# Fitting a nanobody to a Gracilibacillus nucleotidyltransferase

The binder covers a surface built from helix, strand and loop on a predicted nucleotidyltransferase from Gracilibacillus. Exposed hydrophobic side chains lie there among acidic and basic ones. All structures here are computed, and the outcomes are judged from those models rather than measured.

Target sequence, possibly one domain of the protein: MRMEKLYNQIQNIAKHYFEIEKIVLFGSRAHNDHEDRSDIDLAVIAPKLTETNWFLFTEEIENLETLLKFDLIRWEHAPKELCFEIDKCNETIYLRQRDRN

Starting nanobody: EVQLQASGGGLVQAGGSLRLSCAASGSFAYLDSMAWYRQSPGKERELVAKSIYGKEYSADSVKGRFTISNDAAKNTVDLQMNSLKPEDTAVYYCNAEIDVEVGVYFVQDDVWGQGTQVTVSS

Predicted structure:
Amino acid sequence: MRMEKLYNQIQNIAKHYFEIEKIVLFGSRAHNDHEDRSDIDLAVIAPKLTETNWFLFTEEIENLETLLKFDLIRWEHAPKELCFEIDKCNETIYLRQRDRN
Amino acid sequence: EVQLQASGGGLVQAGGSLRLSCAASGSFAYLDSMAWYRQSPGKERELVAKSIYGKEYSADSVKGRFTISNDAAKNTVDLQMNSLKPEDTAVYYCNAEIDVEVGVYFVQDDVWGQGTQVTVSS
Repeated sequence: MRMEKLYNQIQNIAKHYFEIEKIVLFGSRAHNDHEDRSDIDLAVIAPKLTETNWFLFTEEIENLETLLKFDLIRWEHAPKELCFEIDKCNETIYLRQRDRN
Repeated sequence: EVQLQASGGGLVQAGGSLRLSCAASGSFAYLDSMAWYRQSPGKERELVAKSIYGKEYSADSVKGRFTISNDAAKNTVDLQMNSLKPEDTAVYYCNAEIDVEVGVYFVQDDVWGQGTQVTVSS
């Protein structure tokens, strides 16, 4: 319940940035081996997002009223080894709706 | 539903090159990754190369020799295979991970192609 509200807030912020295509949860929360106070590990897929808009997005996320800490990874800048590990176990919390196929 | 069609296999001499192609058709919410796996007789299927949201990876055994690339407009992924060795002989399978919409949720699903034979003669 508490996490669902926080995820909805993240989604509402992300909707303002049309270049953000997808956000996935990874790390201990995606593996279901987290503590209640564990960081919220998010990977953001946004190949066309500008550096300015990345900064603005992260500031909005980090200003959410919560005691939990965010670990925000920009997919396009992350090391390949980390990206491969994230791919093994993650949960989609935001996917931008757009026409395709 | 989504289908994958792999092509481009065949017989080639050691040191030669081949290009495999895989095309995805059907309807999905998002294409997360496309990958090539291979399987030799009596062995488990192994990852050869993968493209995940534009990040490209290859197995150590083929690093520097194989290059994966995708064409988002065509929903295709290709595997350029150079400096082929007899141990690269295998059936090569295309794989895609996709998001599909189920009610108000998204579910990730795996799709597999039929496979294409690559045979490298010494």

Numbering is sequential along each chain, with no antibody scheme. At the start, the binder's CDR1 meets target E21, K22 and L95, while CDR2 reaches from target K22 across W75 to the helical residues K80, C83, F84 and D87. CDR3 adds contacts with target K22 and L95. All changes are in the binder, and each variant is made from and compared with the baseline, the best design so far.

1. Y30I/Y53L comes out far behind in the prediction. Y30, in CDR1, hydrogen-bonds to target E21 and rests against K22 and L95. Y53, in CDR2, hydrogen-bonds to target K22 and lies against I45 and W75. The variant cannot be placed reliably on the target. Both replacements lack a ring and a hydroxyl, so hydrophobicity alone seems insufficient at one or both sites.

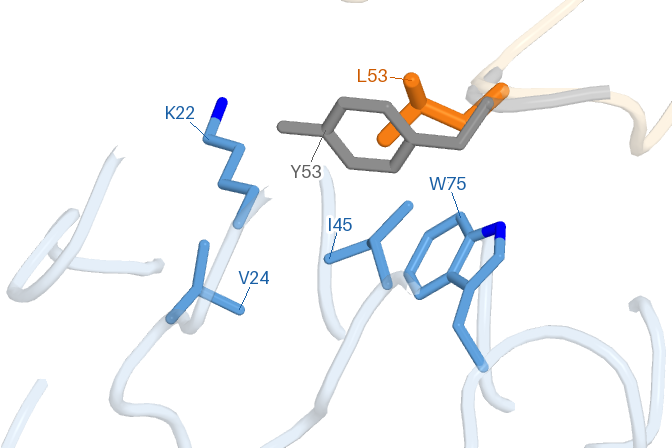
Y53L near target K22, V24, I45 and W75, with the old side chain gray, the new one orange and target residues blue. Throughout, dashed lines are the polar contacts of just the one model drawn; the text follows the consensus of the predictions, so the two can differ.

2. With A29Q, the design falls behind. This CDR1 alanine only grazes target L95, and glutamine adds no more than glancing contact with Q97 and R98. Elsewhere, binder F106 gains contact with target T92, but binder K55 loses its hydrogen bond to the backbone of target W75. The longer side chain may disturb the fit while offering little in return.

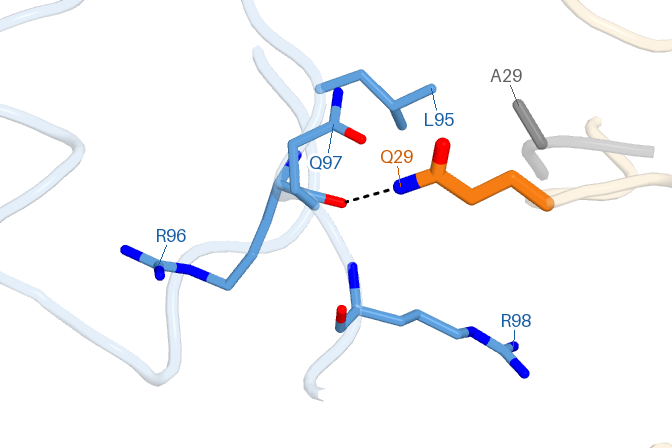
A29Q beside target L95, R96, Q97 and R98.

3. Y57F comes out ahead and becomes the baseline. The CDR2 tyrosine lies against target K80, C83 and F84 and hydrogen-bonds to the K80 backbone. Phenylalanine gives up that bond but keeps the packing. This largely nonpolar patch probably values the ring more than the hydroxyl, which is costly to remove from water.

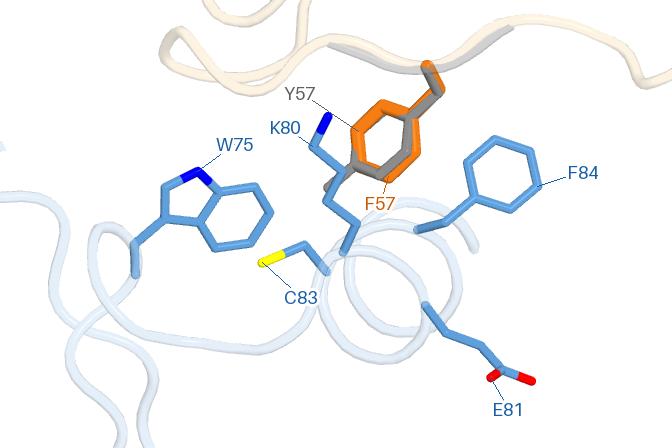
Y57F with target W75, K80, E81, C83 and F84.

4. The prediction puts Y30R/K50A far behind. Arginine brings a flexible positive side chain to where Y30 bonds with target E21 and lies against the positive K22. Alanine removes the salt bridge from K50, in CDR2, to target D87. No dependable pose emerges, and either change could be responsible.

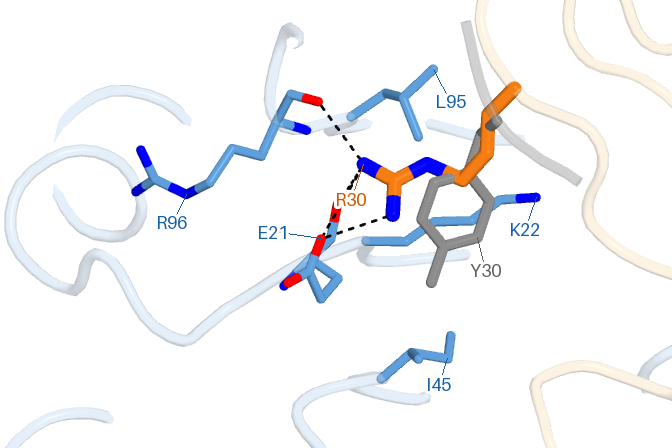
Y30R among target E21, K22, I45, L95 and R96.

5. F57H ends up behind the baseline. Where phenylalanine covers target K80, C83 and F84, histidine keeps only F84, and neighbouring binder E56 loses a backbone hydrogen bond to target K80. A smaller, more polar ring appears to suit this patch less well.

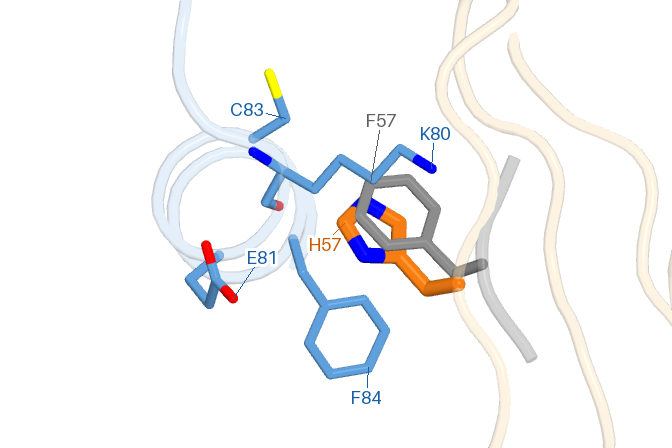
F57H next to target K80, E81, C83 and F84.

6. D32E also comes out behind. Aspartate and glutamate at this CDR1 position both form a salt bridge with target K22, so the contacts do not explain the difference. Perhaps the shorter acid holds its charge in place with less loss of flexibility.

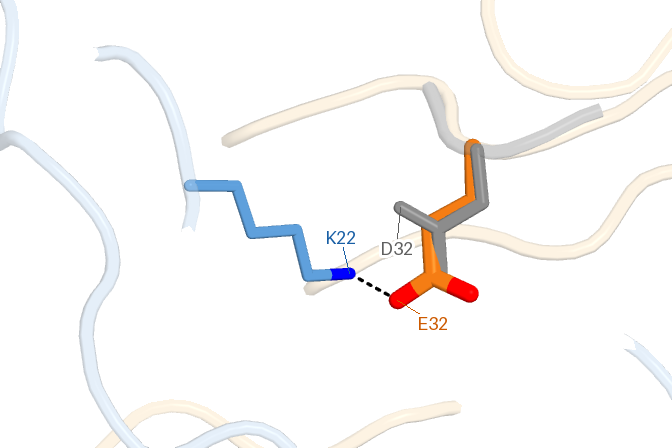
D32E facing target K22.

7. Y53W/K55T moves ahead in the prediction, and both CDR2 changes are carried forward. Tryptophan gives up the tyrosine's hydrogen bond to target K22 but extends the packing from K22, I45 and W75 to V24, keeping the backbone bond to W75. Lysine had bonded to the backbone of target W75 and A78 and touched E76. The shorter threonine hydrogen-bonds to W75 and stays against W75 and C83. Binder L47 and F57 lose contact with target F84 and K80, respectively, and binder I52 loses its backbone bond to target W75. Fuller coverage of the hydrophobic surface may outweigh these losses, though the gain belongs to the pair.

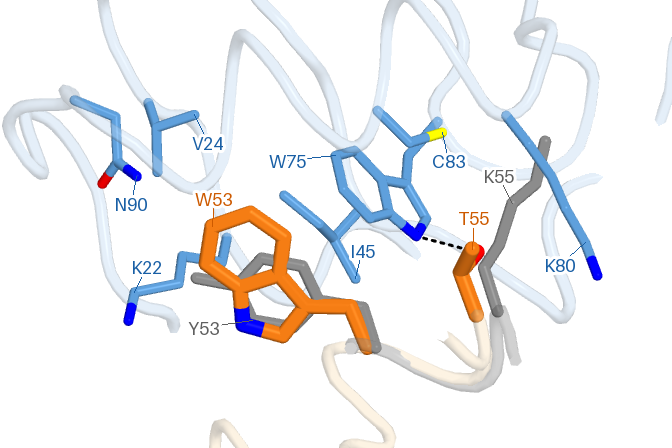
Y53W/K55T with target K22, V24, I45, W75, K80, C83 and N90.

8. F57V/D99R drops far behind. Valine removes the ring that covers target C83 and F84. Arginine reverses the charge of D99, a CDR3 residue that forms a salt bridge with target K22 and touches L95. The model finds no convincing arrangement, plausibly because of lost packing, repulsion from K22, or both.

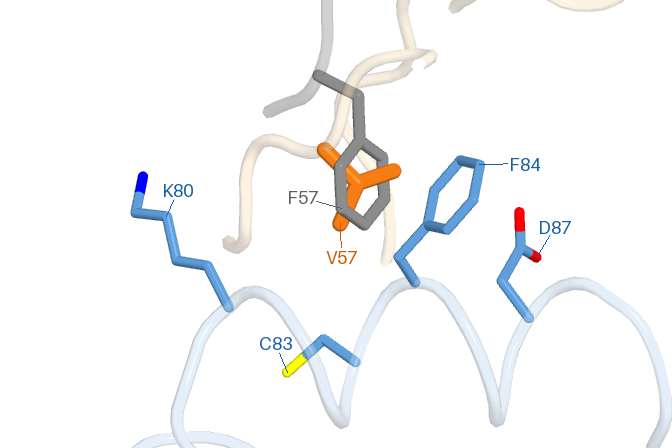
F57V near target K80, C83, F84 and D87.

9. For W53N/D99Y, the prediction is again far behind the baseline, and the pose is uncertain. Asparagine is too small and polar to cover target V24, I45 and W75 as tryptophan does. Tyrosine puts a bulky neutral ring in place of an acid paired with target K22. Their separate costs are unknown.

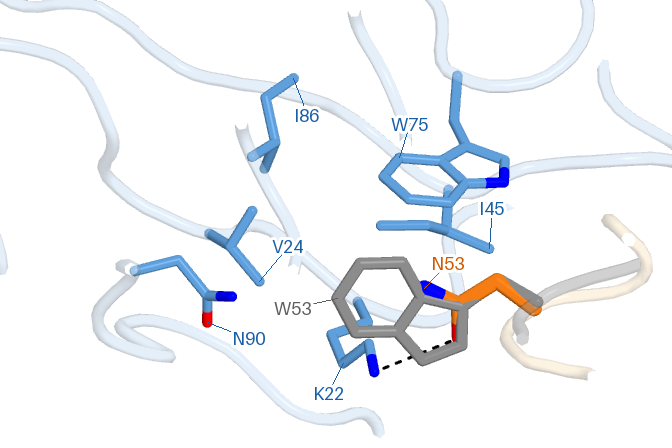
W53N with target K22, V24, I45, W75, I86 and N90.

10. F28M/I52T comes out behind. F28, in CDR1, merely brushes target R98, and methionine makes no lasting contact. In CDR2, I52 lies against target W75 and D87, whereas threonine hydrogen-bonds to D87 and leaves W75. Other contacts form, including a bond from binder D99 to target T92, but binder Y30 loses target E21 and binder T55 loses target C83. The new polar contacts apparently fail to repay those losses.

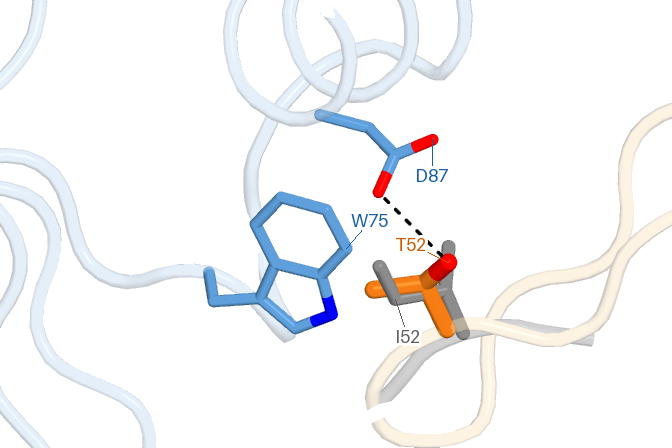
I52T beside target W75 and D87.

11. F28K/F106L lands far behind. Lysine only skims target R100, bringing positive charge near a basic tail. At 106 in CDR3, phenylalanine touches target L95 and Q97, while leucine retains only L95. The binder shifts, so that its W53 reaches target I86 and N90 but its Y30 leaves target E21 and K22. Losing that CDR1 hold may matter more than the local differences.

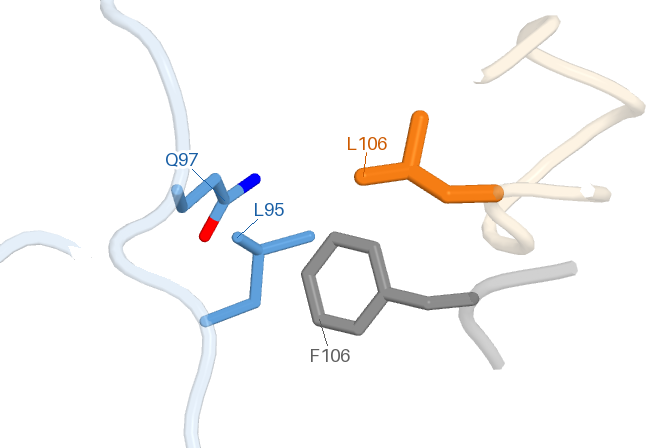
F106L with target L95 and Q97.

12. The prediction leaves F28E/W53G far behind, without a trustworthy pose. Glutamate replaces a ring at the edge of the interface, and glycine removes the entire side chain covering target K22, V24, I45 and W75. The missing tryptophan is the likelier cause, although the pair cannot establish that.

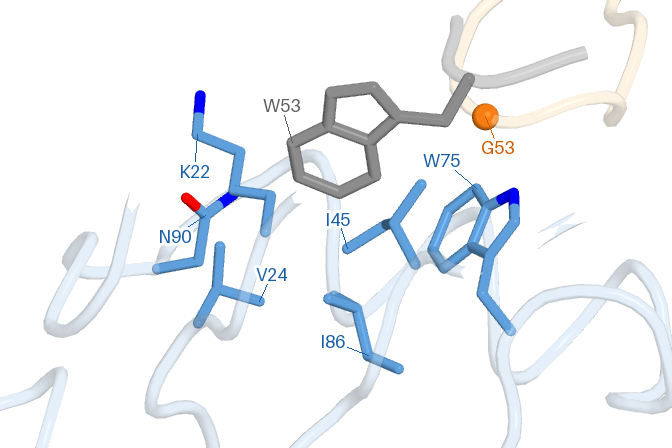
W53G laid onto the baseline's pose, with target K22, V24, I45, W75, I86 and N90.

13. D99S/E101Q comes out about level, and the baseline stays. Both CDR3 changes trade a salt bridge for a hydrogen bond. Serine still engages target K22, while position 101 switches from target R100 to Q97. Binder F106 also gains contact with target T92, I93 and Y94. These acids seem replaceable by neutral polar residues, perhaps helped by the extra packing.

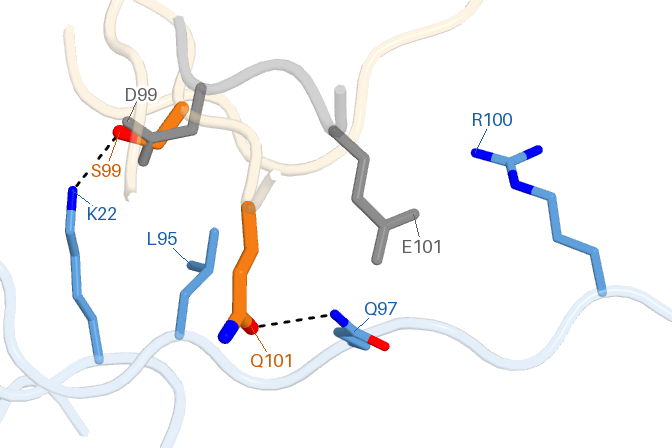
D99S/E101Q with target K22, L95, Q97 and R100.

14. Y30F/W53Y falls far behind. F30 keeps the packing against target E21, K22 and L95 but cannot hydrogen-bond to E21. Y53 bonds to target K22 but loses V24 and the backbone bond to W75. The contacts of binder L47, I52 and F57 lost in variant 7 return, yet do not rescue the design. The hydroxyl at 30, the larger ring at 53, or both appear important.

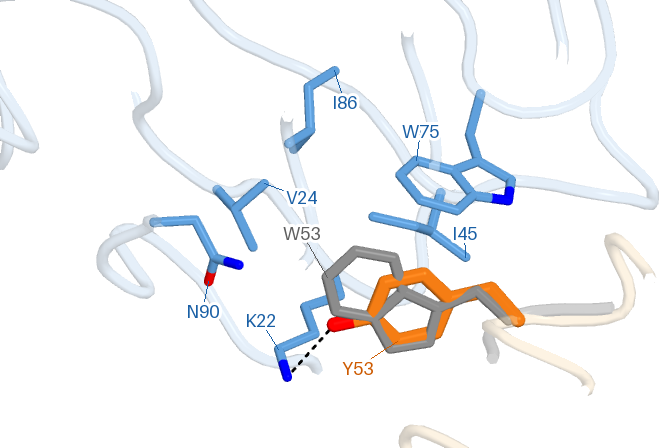
W53Y among target K22, V24, I45, W75, I86 and N90.

15. T55V comes out behind in the prediction. Valine has nearly the shape of threonine and keeps the contacts with target W75 and C83, but the hydrogen bond to W75 disappears. This single change suggests that the hydroxyl is useful even amid nonpolar neighbours.

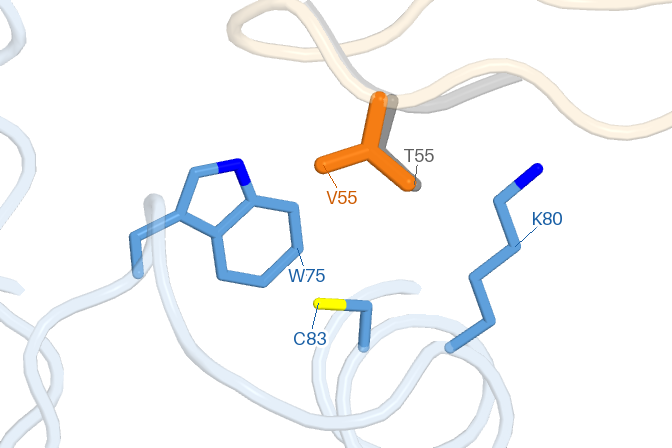
T55V next to target W75, K80 and C83.

16. I52V/D109E pulls ahead and becomes the baseline. Valine is slightly smaller than isoleucine and still touches target W75 and D87. Neither acid at 109, in CDR3, makes steady contact with the target. The contacts leave the gain unexplained, and neither change can be credited alone.

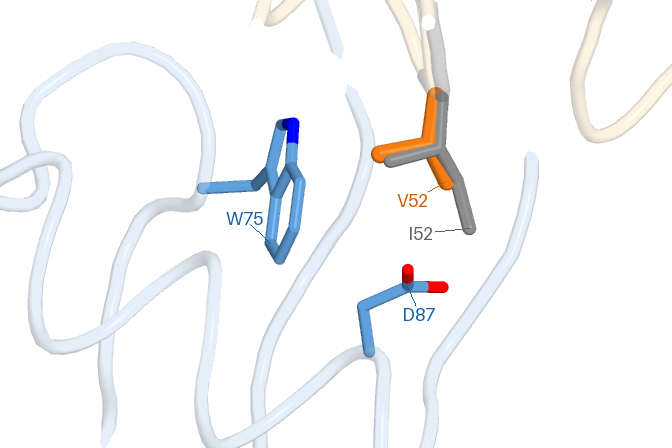
I52V with target W75 and D87.

17. Y30F/W53Y, now made on the new baseline, comes out far behind. As before, position 30 loses its hydrogen bond to target E21, and position 53 gains a bond to target K22 while giving up V24 and the backbone bond to W75. The repeat supports keeping Y30 and W53 together, without separating their contributions.

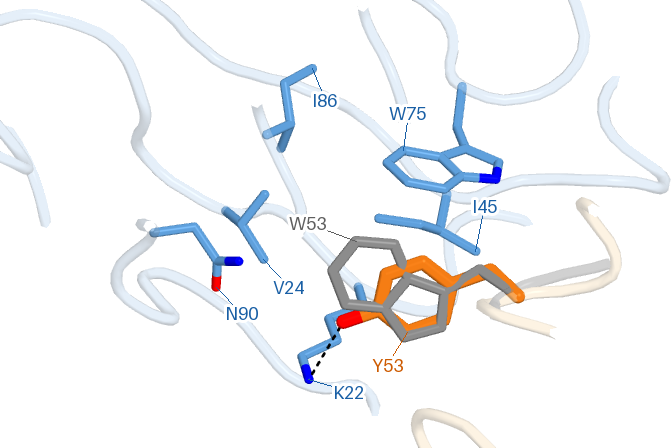
W53Y in the I52V/D109E background, with target K22, V24, I45, W75, I86 and N90.

The best design overall is variant 16, which carries I52V/Y53W/K55T/Y57F/D109E. It comes out far ahead of the starting nanobody in the prediction, with a confidently modelled interface.

Final sequence: EVQLQASGGGLVQAGGSLRLSCAASGSFAYLDSMAWYRQSPGKERELVAKSVWGTEFSADSVKGRFTISNDAAKNTVDLQMNSLKPEDTAVYYCNAEIDVEVGVYFVQEDVWGQGTQVTVSS

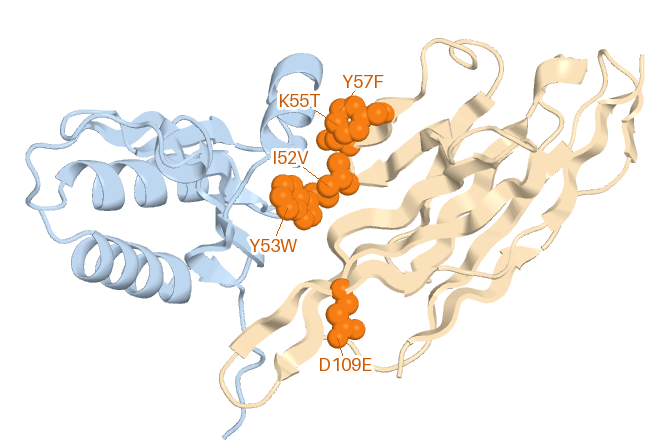
The final complex, with the target pale blue, the binder pale orange and side chains that differ from the start shown as orange spheres.

Against this target, the predictions favor rings over the hydrophobic patches, supported by well-placed polar groups. In the binder, that means tryptophan at 53 over target K22, V24, I45 and W75, phenylalanine at 57 over target C83 and F84, and tyrosine at 30 with its hydroxyl toward target E21. Beside target W75, they favor a small nonpolar side chain at 52 and threonine at 55. The best design also keeps binder F106 against target L95, binder K50 paired with target D87, and binder D32 and D99 paired with target K22. Aspartate is preferred to glutamate at 32, while 99 can be serine, at least alongside E101Q.

The predictions argue against glutamine at 29, histidine at 57 and valine at 55. On the less direct evidence of paired changes, they also argue against shrinking the ring at 53, replacing Y30 or F28, and putting a positive or bulky residue at 99.